Design review of a minibinder against glutathione-dependent formaldehyde-activating enzyme

The target is a glutathione-dependent formaldehyde-activating enzyme from Alphaproteobacteria, or possibly one domain of it.

Target sequence: MLKGSCNCGAVSFTVKDGGQSVSACHCGQCRKQSGHHWASGYSQVENFTIEGEVRWFEASATAKRGFCPTCGCFLFWKAHDEDAMSFSLGVIDGPTGLKLQKHIFVADKGDYYDIADDVPHREH

Starting binder, 81 residues: GREDQIRAFREILALLSDPTNENLDAVYEIIAALEEEEPYMSPALQNILRLLRAMSRYAGRGNYERAEEVRRRIERALAAV

Predicted starting complex, target first:
């Protein structure tokens, strides 16, 4: 079980089985929201316990992005029509025990960095 | 048209039976093209596209159990159109 918190501590969560899909997303929205590509874990909504107020940005018709309204920390990505959710790996307190499995949306990668590992790429 | 859209839905289902990275990228592109037509689809076809997006995301995450649950819903919805 993983525990995460925003930078100010106003939002915290626990998540079970968060290592099923560990990816780095290089899309423009992820880069804007997190300040770089976004590394995330993934689990079923029922596996999360969230404390504190999460503010949701309706980034598109199909998905929303959750952040702490006090400190701005980016925490969650959720498709509206799914019973699963992604969470920021960078907000996990202590060791995650996880390794990156996939780079996604590599077609939208920023020009200012290279991907130096041998983890598989998807264009989208 | 409607016939072409249903054919595209069937193609997505076939690609998702073997969700390699190549097939997942192909599915993304077909869905993106269909989304340009979505405002002109019937509610029934719009619902199928919505389910295909969900199935594709579940498959891309390796969540095959949820992907197959959604596949069954899609097959039922396709049978009704």

The target's site includes a C-terminal tail (Arg122 to His124) with nearby Lys102 and Phe105, an acidic loop (Asp81 to Asp83), and strands bearing Ser21, Tyr42 and Gln44. The binder's helix 2 meets the tail, while helices 3 and 4 and their connecting loop cover the rest. All structures and binding effects here are computed, and only experiments could confirm them. Substitutions are in the binder, each made on the working design, the best so far.

The first variant, R50K/R66M, replaces arginines in helices 3 and 4 that form salt bridges with target Asp81 and Asp83, respectively. It ranks worse than the start. Lys50 still touches Asp81 and Met66 grazes target Gln44, but both bridges disappear, which probably explains the setback.

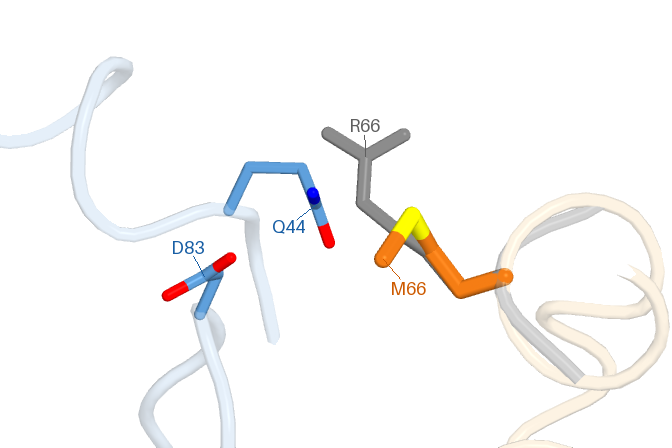
R66M beside target Gln44 and Asp83, with the old side chain gray, the new one orange and target residues blue. These views use one predicted model apiece and draw its polar contacts as dashes; the text follows the consensus of the predictions, so the two can differ.

N21D/A54S changes a helix 2 asparagine resting against target Arg122 and a helix 3 alanine grazing target Glu82. The pair is predicted to boost binding and becomes the working design. Asp21 adds a salt bridge to target Lys102, and Ser54 hydrogen-bonds to Glu82. Either gain, or both, may outweigh the hydrogen bonds lost from binder Glu29 and Gly60.

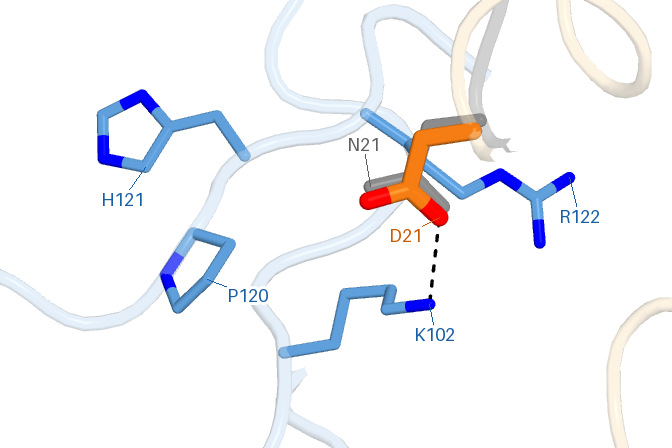
N21D with target Lys102 and Arg122.

In S54D/R66L, the serine bonded to target Glu82 and the arginine paired with target Asp83 are replaced. The variant ranks far worse, and no reliable binding pose emerges. Adding an acid and removing a positive charge beside the acidic loop plausibly creates repulsion.

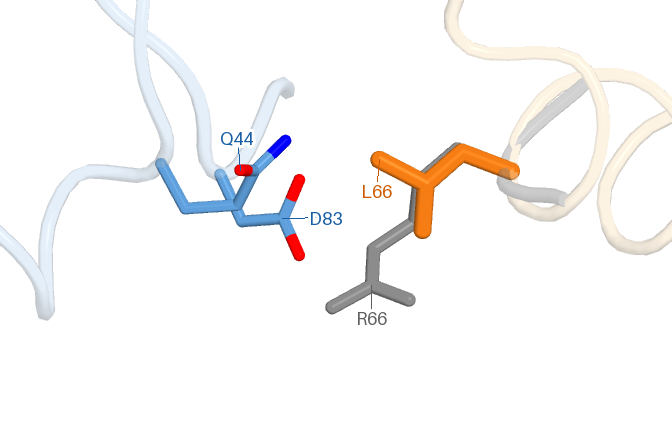
R66L laid onto the working design's pose, near target Gln44 and Asp83.

E29M/R66I alters the same arginine and a helix 2 glutamate that only brushes target His124. The modelled interaction gets much weaker. Met29 finds no steady partner, Ile66 hardly reaches target Gln44, and binder Ser54 and Tyr58 each lose a hydrogen bond to the acidic loop. The arginine may help hold that region in place.

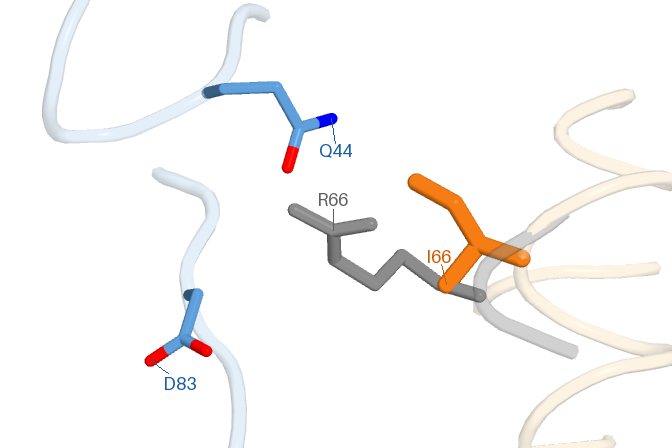
R66I with target Gln44 and Asp83.

Binder Asp25, in helix 2, forms a salt bridge with target Arg122 and hydrogen-bonds to the backbone of Glu123 and His124. D25I/N63S replaces it along with a loop asparagine bonded to target Tyr42. This variant comes out far behind in the prediction, without a dependable pose. Isoleucine cannot make the aspartate's polar contacts, though the serine may contribute too.

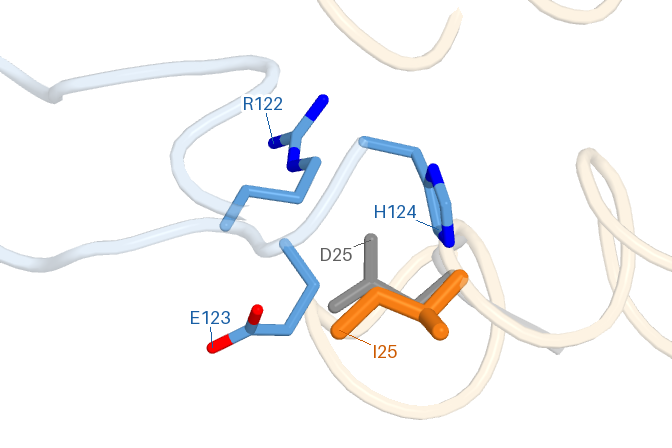
D25I with target Arg122, Glu123 and His124.

R61N/N63D changes that loop asparagine and a helix 3 arginine that lies against target Ser21 and Tyr42 and bonds to Ser86. It is predicted to bind more tightly, so both substitutions join the working design. Asn61 hydrogen-bonds to target Ser21, and Asp63 to target Tyr42 and Gln44. Binder Arg57 now reaches target Trp77, while binder Arg66 lies against Gln44 and pairs with target Glu46. Short polar side chains seem to suit these strands, although the two effects cannot be separated.

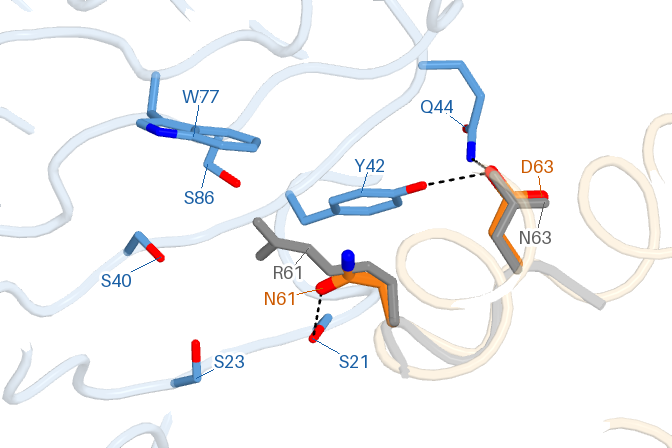
R61N/N63D with target Ser21, Tyr42, Gln44, Trp77 and Ser86.

R57N/V81L replaces the helix 3 arginine that touches target Trp77 and pairs with Glu82, plus the binder's last residue, which has no steady contact. It ranks worse. Leu81 also finds no partner, and Asn57 hydrogen-bonds to Glu82 but lacks the salt bridge and tryptophan contact, a likely cost.

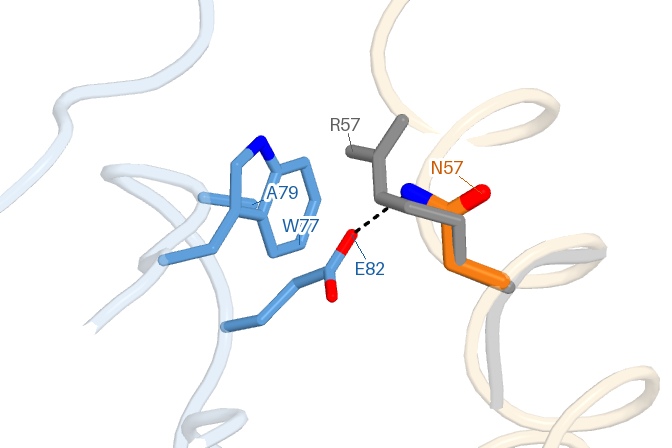
R57N with target Trp77, Ala79 and Glu82.

D25E/R57Y lengthens the acid at the target's tail and puts tyrosine in place of the arginine at target Trp77 and Glu82. It is predicted to diminish binding greatly. Glu25 keeps the backbone hydrogen bonds and Tyr57 lies against target Tyr42 and Trp77, yet binder positions 25, 50 and 57 all lose their salt bridges. Aromatic packing apparently cannot compensate.

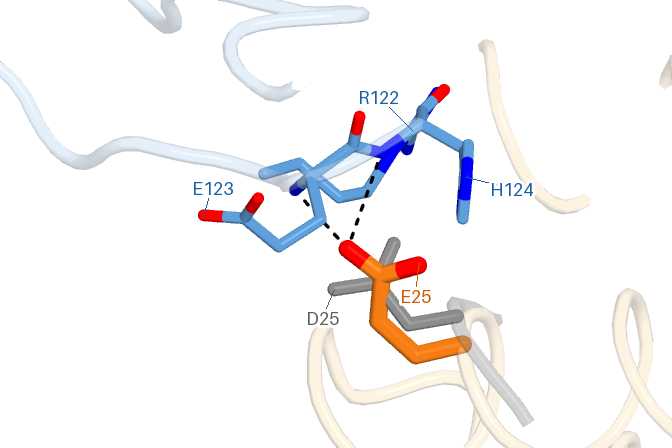
D25E with target Arg122, Glu123 and His124.

With R57N/G62F, the arginine paired with target Glu82 changes alongside a loop glycine that has no steady contact. The variant ranks far worse, and its placement is uncertain. R57N retained a pose when combined with V81L, so the phenylalanine is suspect, perhaps straining a turn that needs glycine's flexibility.

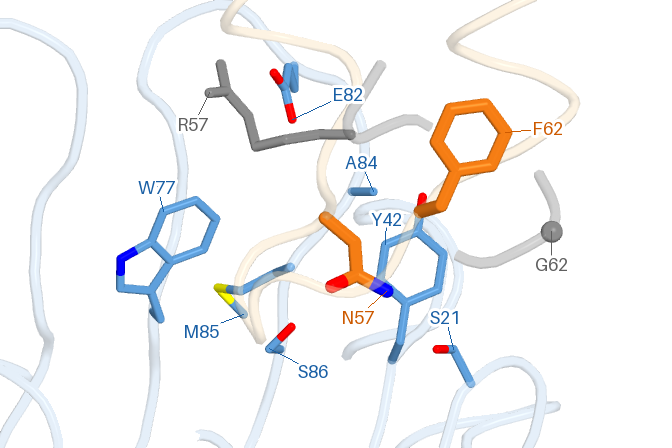
R57N/G62F laid onto the working design's pose, near target Tyr42, Trp77 and Glu82.

N61E/R66K replaces the asparagine bonded to target Ser21 and the arginine paired with target Glu46. Predicted binding is much weaker, with no trustworthy pose. Glutamate may fit poorly against the strands, and lysine may not reproduce arginine's bonding geometry.

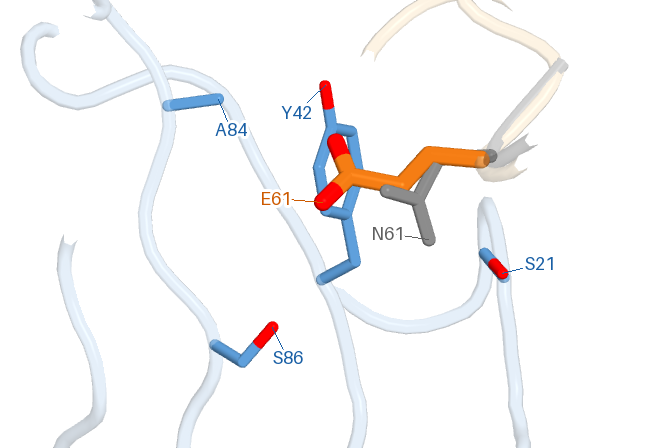
N61E laid onto the working design's pose, near target Ser21 and Tyr42.

In helix 2, D21E/Y28I changes the aspartate paired with target Lys102 and the tyrosine resting on target Phe105 and His124. It comes out behind in the prediction. Glu21 bridges to both Lys102 and Arg122 of the target, but binder Asp25 loses its own bridge and Ile28 misses Phe105. Those losses seem to outweigh the gain.

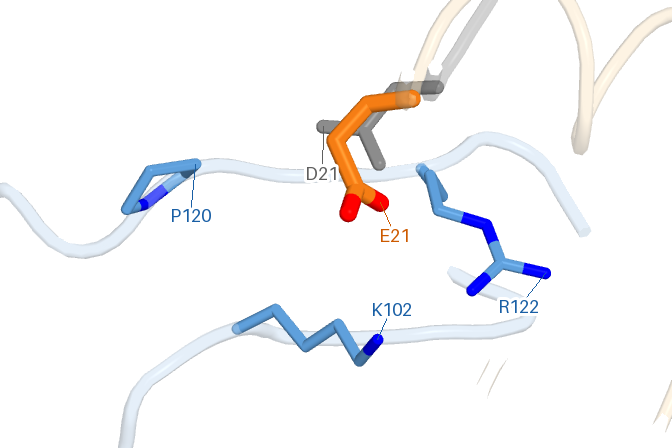
D21E with target Lys102, Pro120 and Arg122.

Y58M/R66I removes a helix 3 tyrosine that touches target Glu82 and bonds to the Asp83 backbone, together with the arginine at target Gln44 and Glu46. The modelled interaction weakens sharply, leaving no convincing pose. A likely reason is that neither hydrophobic replacement can supply the polar contacts.

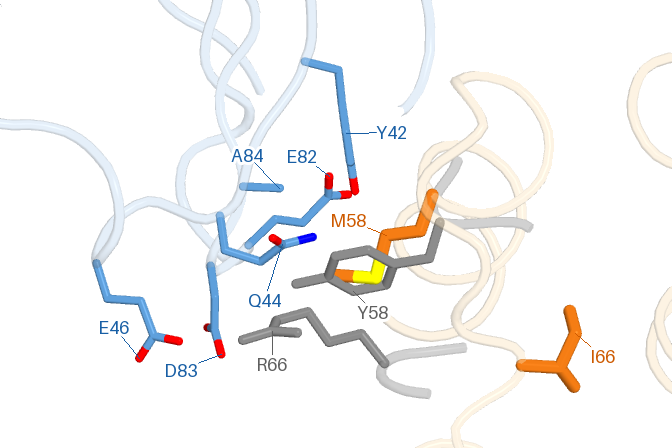
Y58M/R66I laid onto the working design's pose, near target Gln44, Glu46, Glu82 and Asp83.

D25K/N61Q reverses the charge paired with target Arg122 and lengthens the amide bonded to target Ser21. It ranks far worse and cannot be placed reliably. Repulsion between the lysine and Arg122 is plausible, though the glutamine's share is unknown.

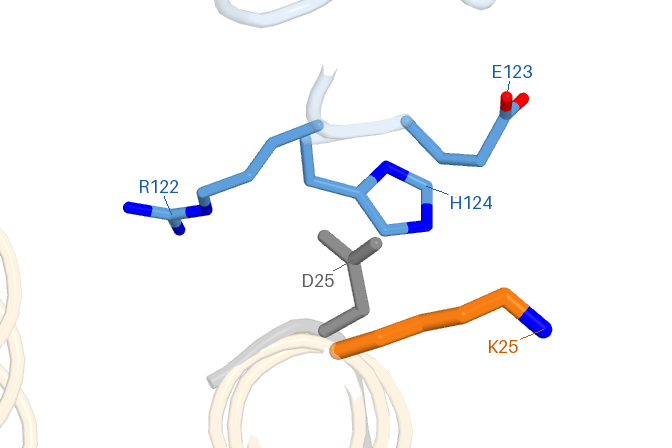
D25K laid onto the working design's pose, near target Arg122, Glu123 and His124.

Y28L/R57A trims the tyrosine on target Phe105 and His124 and the arginine on target Trp77 and Glu82. The variant is predicted to bind much more weakly. It adopts a different pose, with Leu28 grazing target Thr62 and Ala57 against target Thr62, Trp77 and Ala79. One or both original side chains probably help orient the binder.

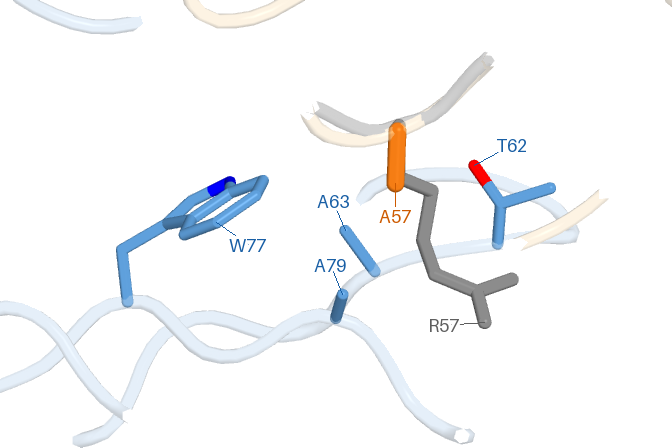
R57A with target Thr62, Trp77 and Ala79, the working design laid onto the variant's pose.

R53L/R66P replaces a helix 3 arginine that brushes target Thr62 and Glu82, and the arginine paired with target Glu46. It falls far behind in the prediction, with no credible pose. Proline cannot form the salt bridge and may also distort helix 4.

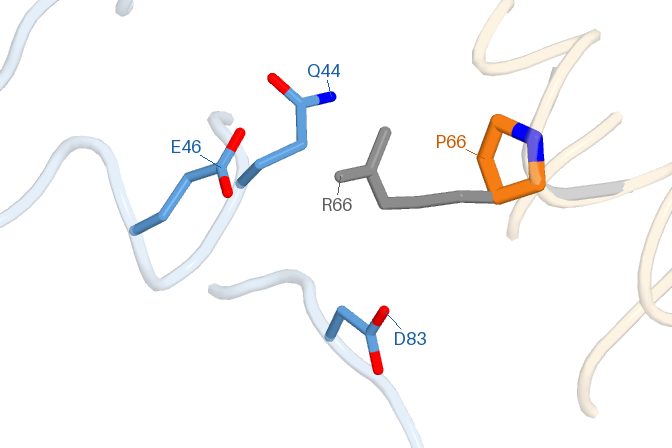
R66P laid onto the working design's pose, near target Gln44, Glu46 and Asp83.

Y28W/Y58W enlarges the tyrosines facing target Phe105 and the acidic loop. This ranks far worse, and the binding mode is unresolved. No contacts are available to explain it, though either tryptophan could be too bulky.

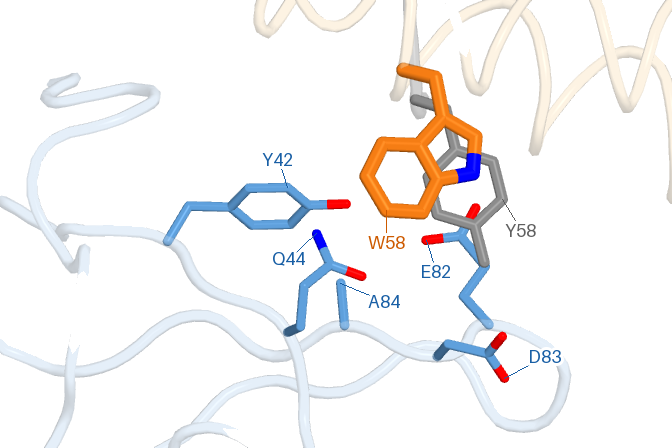
Y58W with target Tyr42, Glu82 and Asp83.

The best design overall carries N21D/A54S/R61N/N63D. It ranks better than the start, and its interface is predicted with confidence.

Final sequence: GREDQIRAFREILALLSDPTDENLDAVYEIIAALEEEEPYMSPALQNILRLLRSMSRYAGNGDYERAEEVRRRIERALAAV

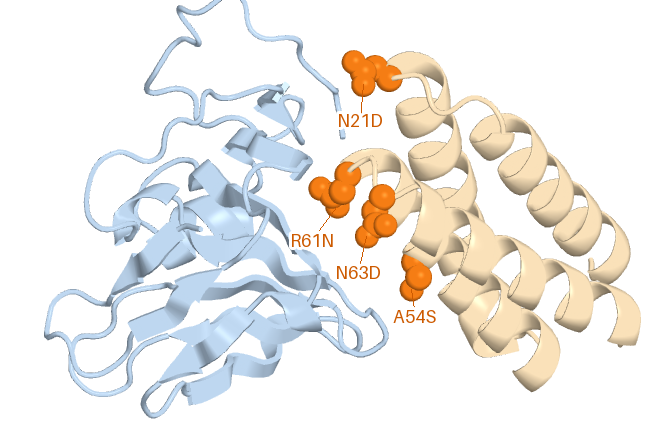
The final complex, with the target pale blue, the binder pale orange and side chains that differ from the start as orange spheres.

The predictions favor a binder that matches the target's charges patch by patch. Helix 2 offers short acids, Asp21 and Asp25, to target Lys102 and Arg122, with binder Leu24 against Arg122 and binder Tyr28 against target Phe105 and His124. The acidic loop suits binder Arg50 and Arg57, supported by hydrogen bonds from Ser54 and Tyr58. The strands suit compact polar residues, binder Asn61 and Asp63, while binder Arg66 reaches target Glu46.

Because substitutions came in pairs, each preference is an inference. With that caveat, the predictions argue against replacing binder Asp25, Arg57 or Arg66, resizing either interface tyrosine, lengthening Asn61, adding bulk at Gly62 or pointing an acid at the target's acidic loop.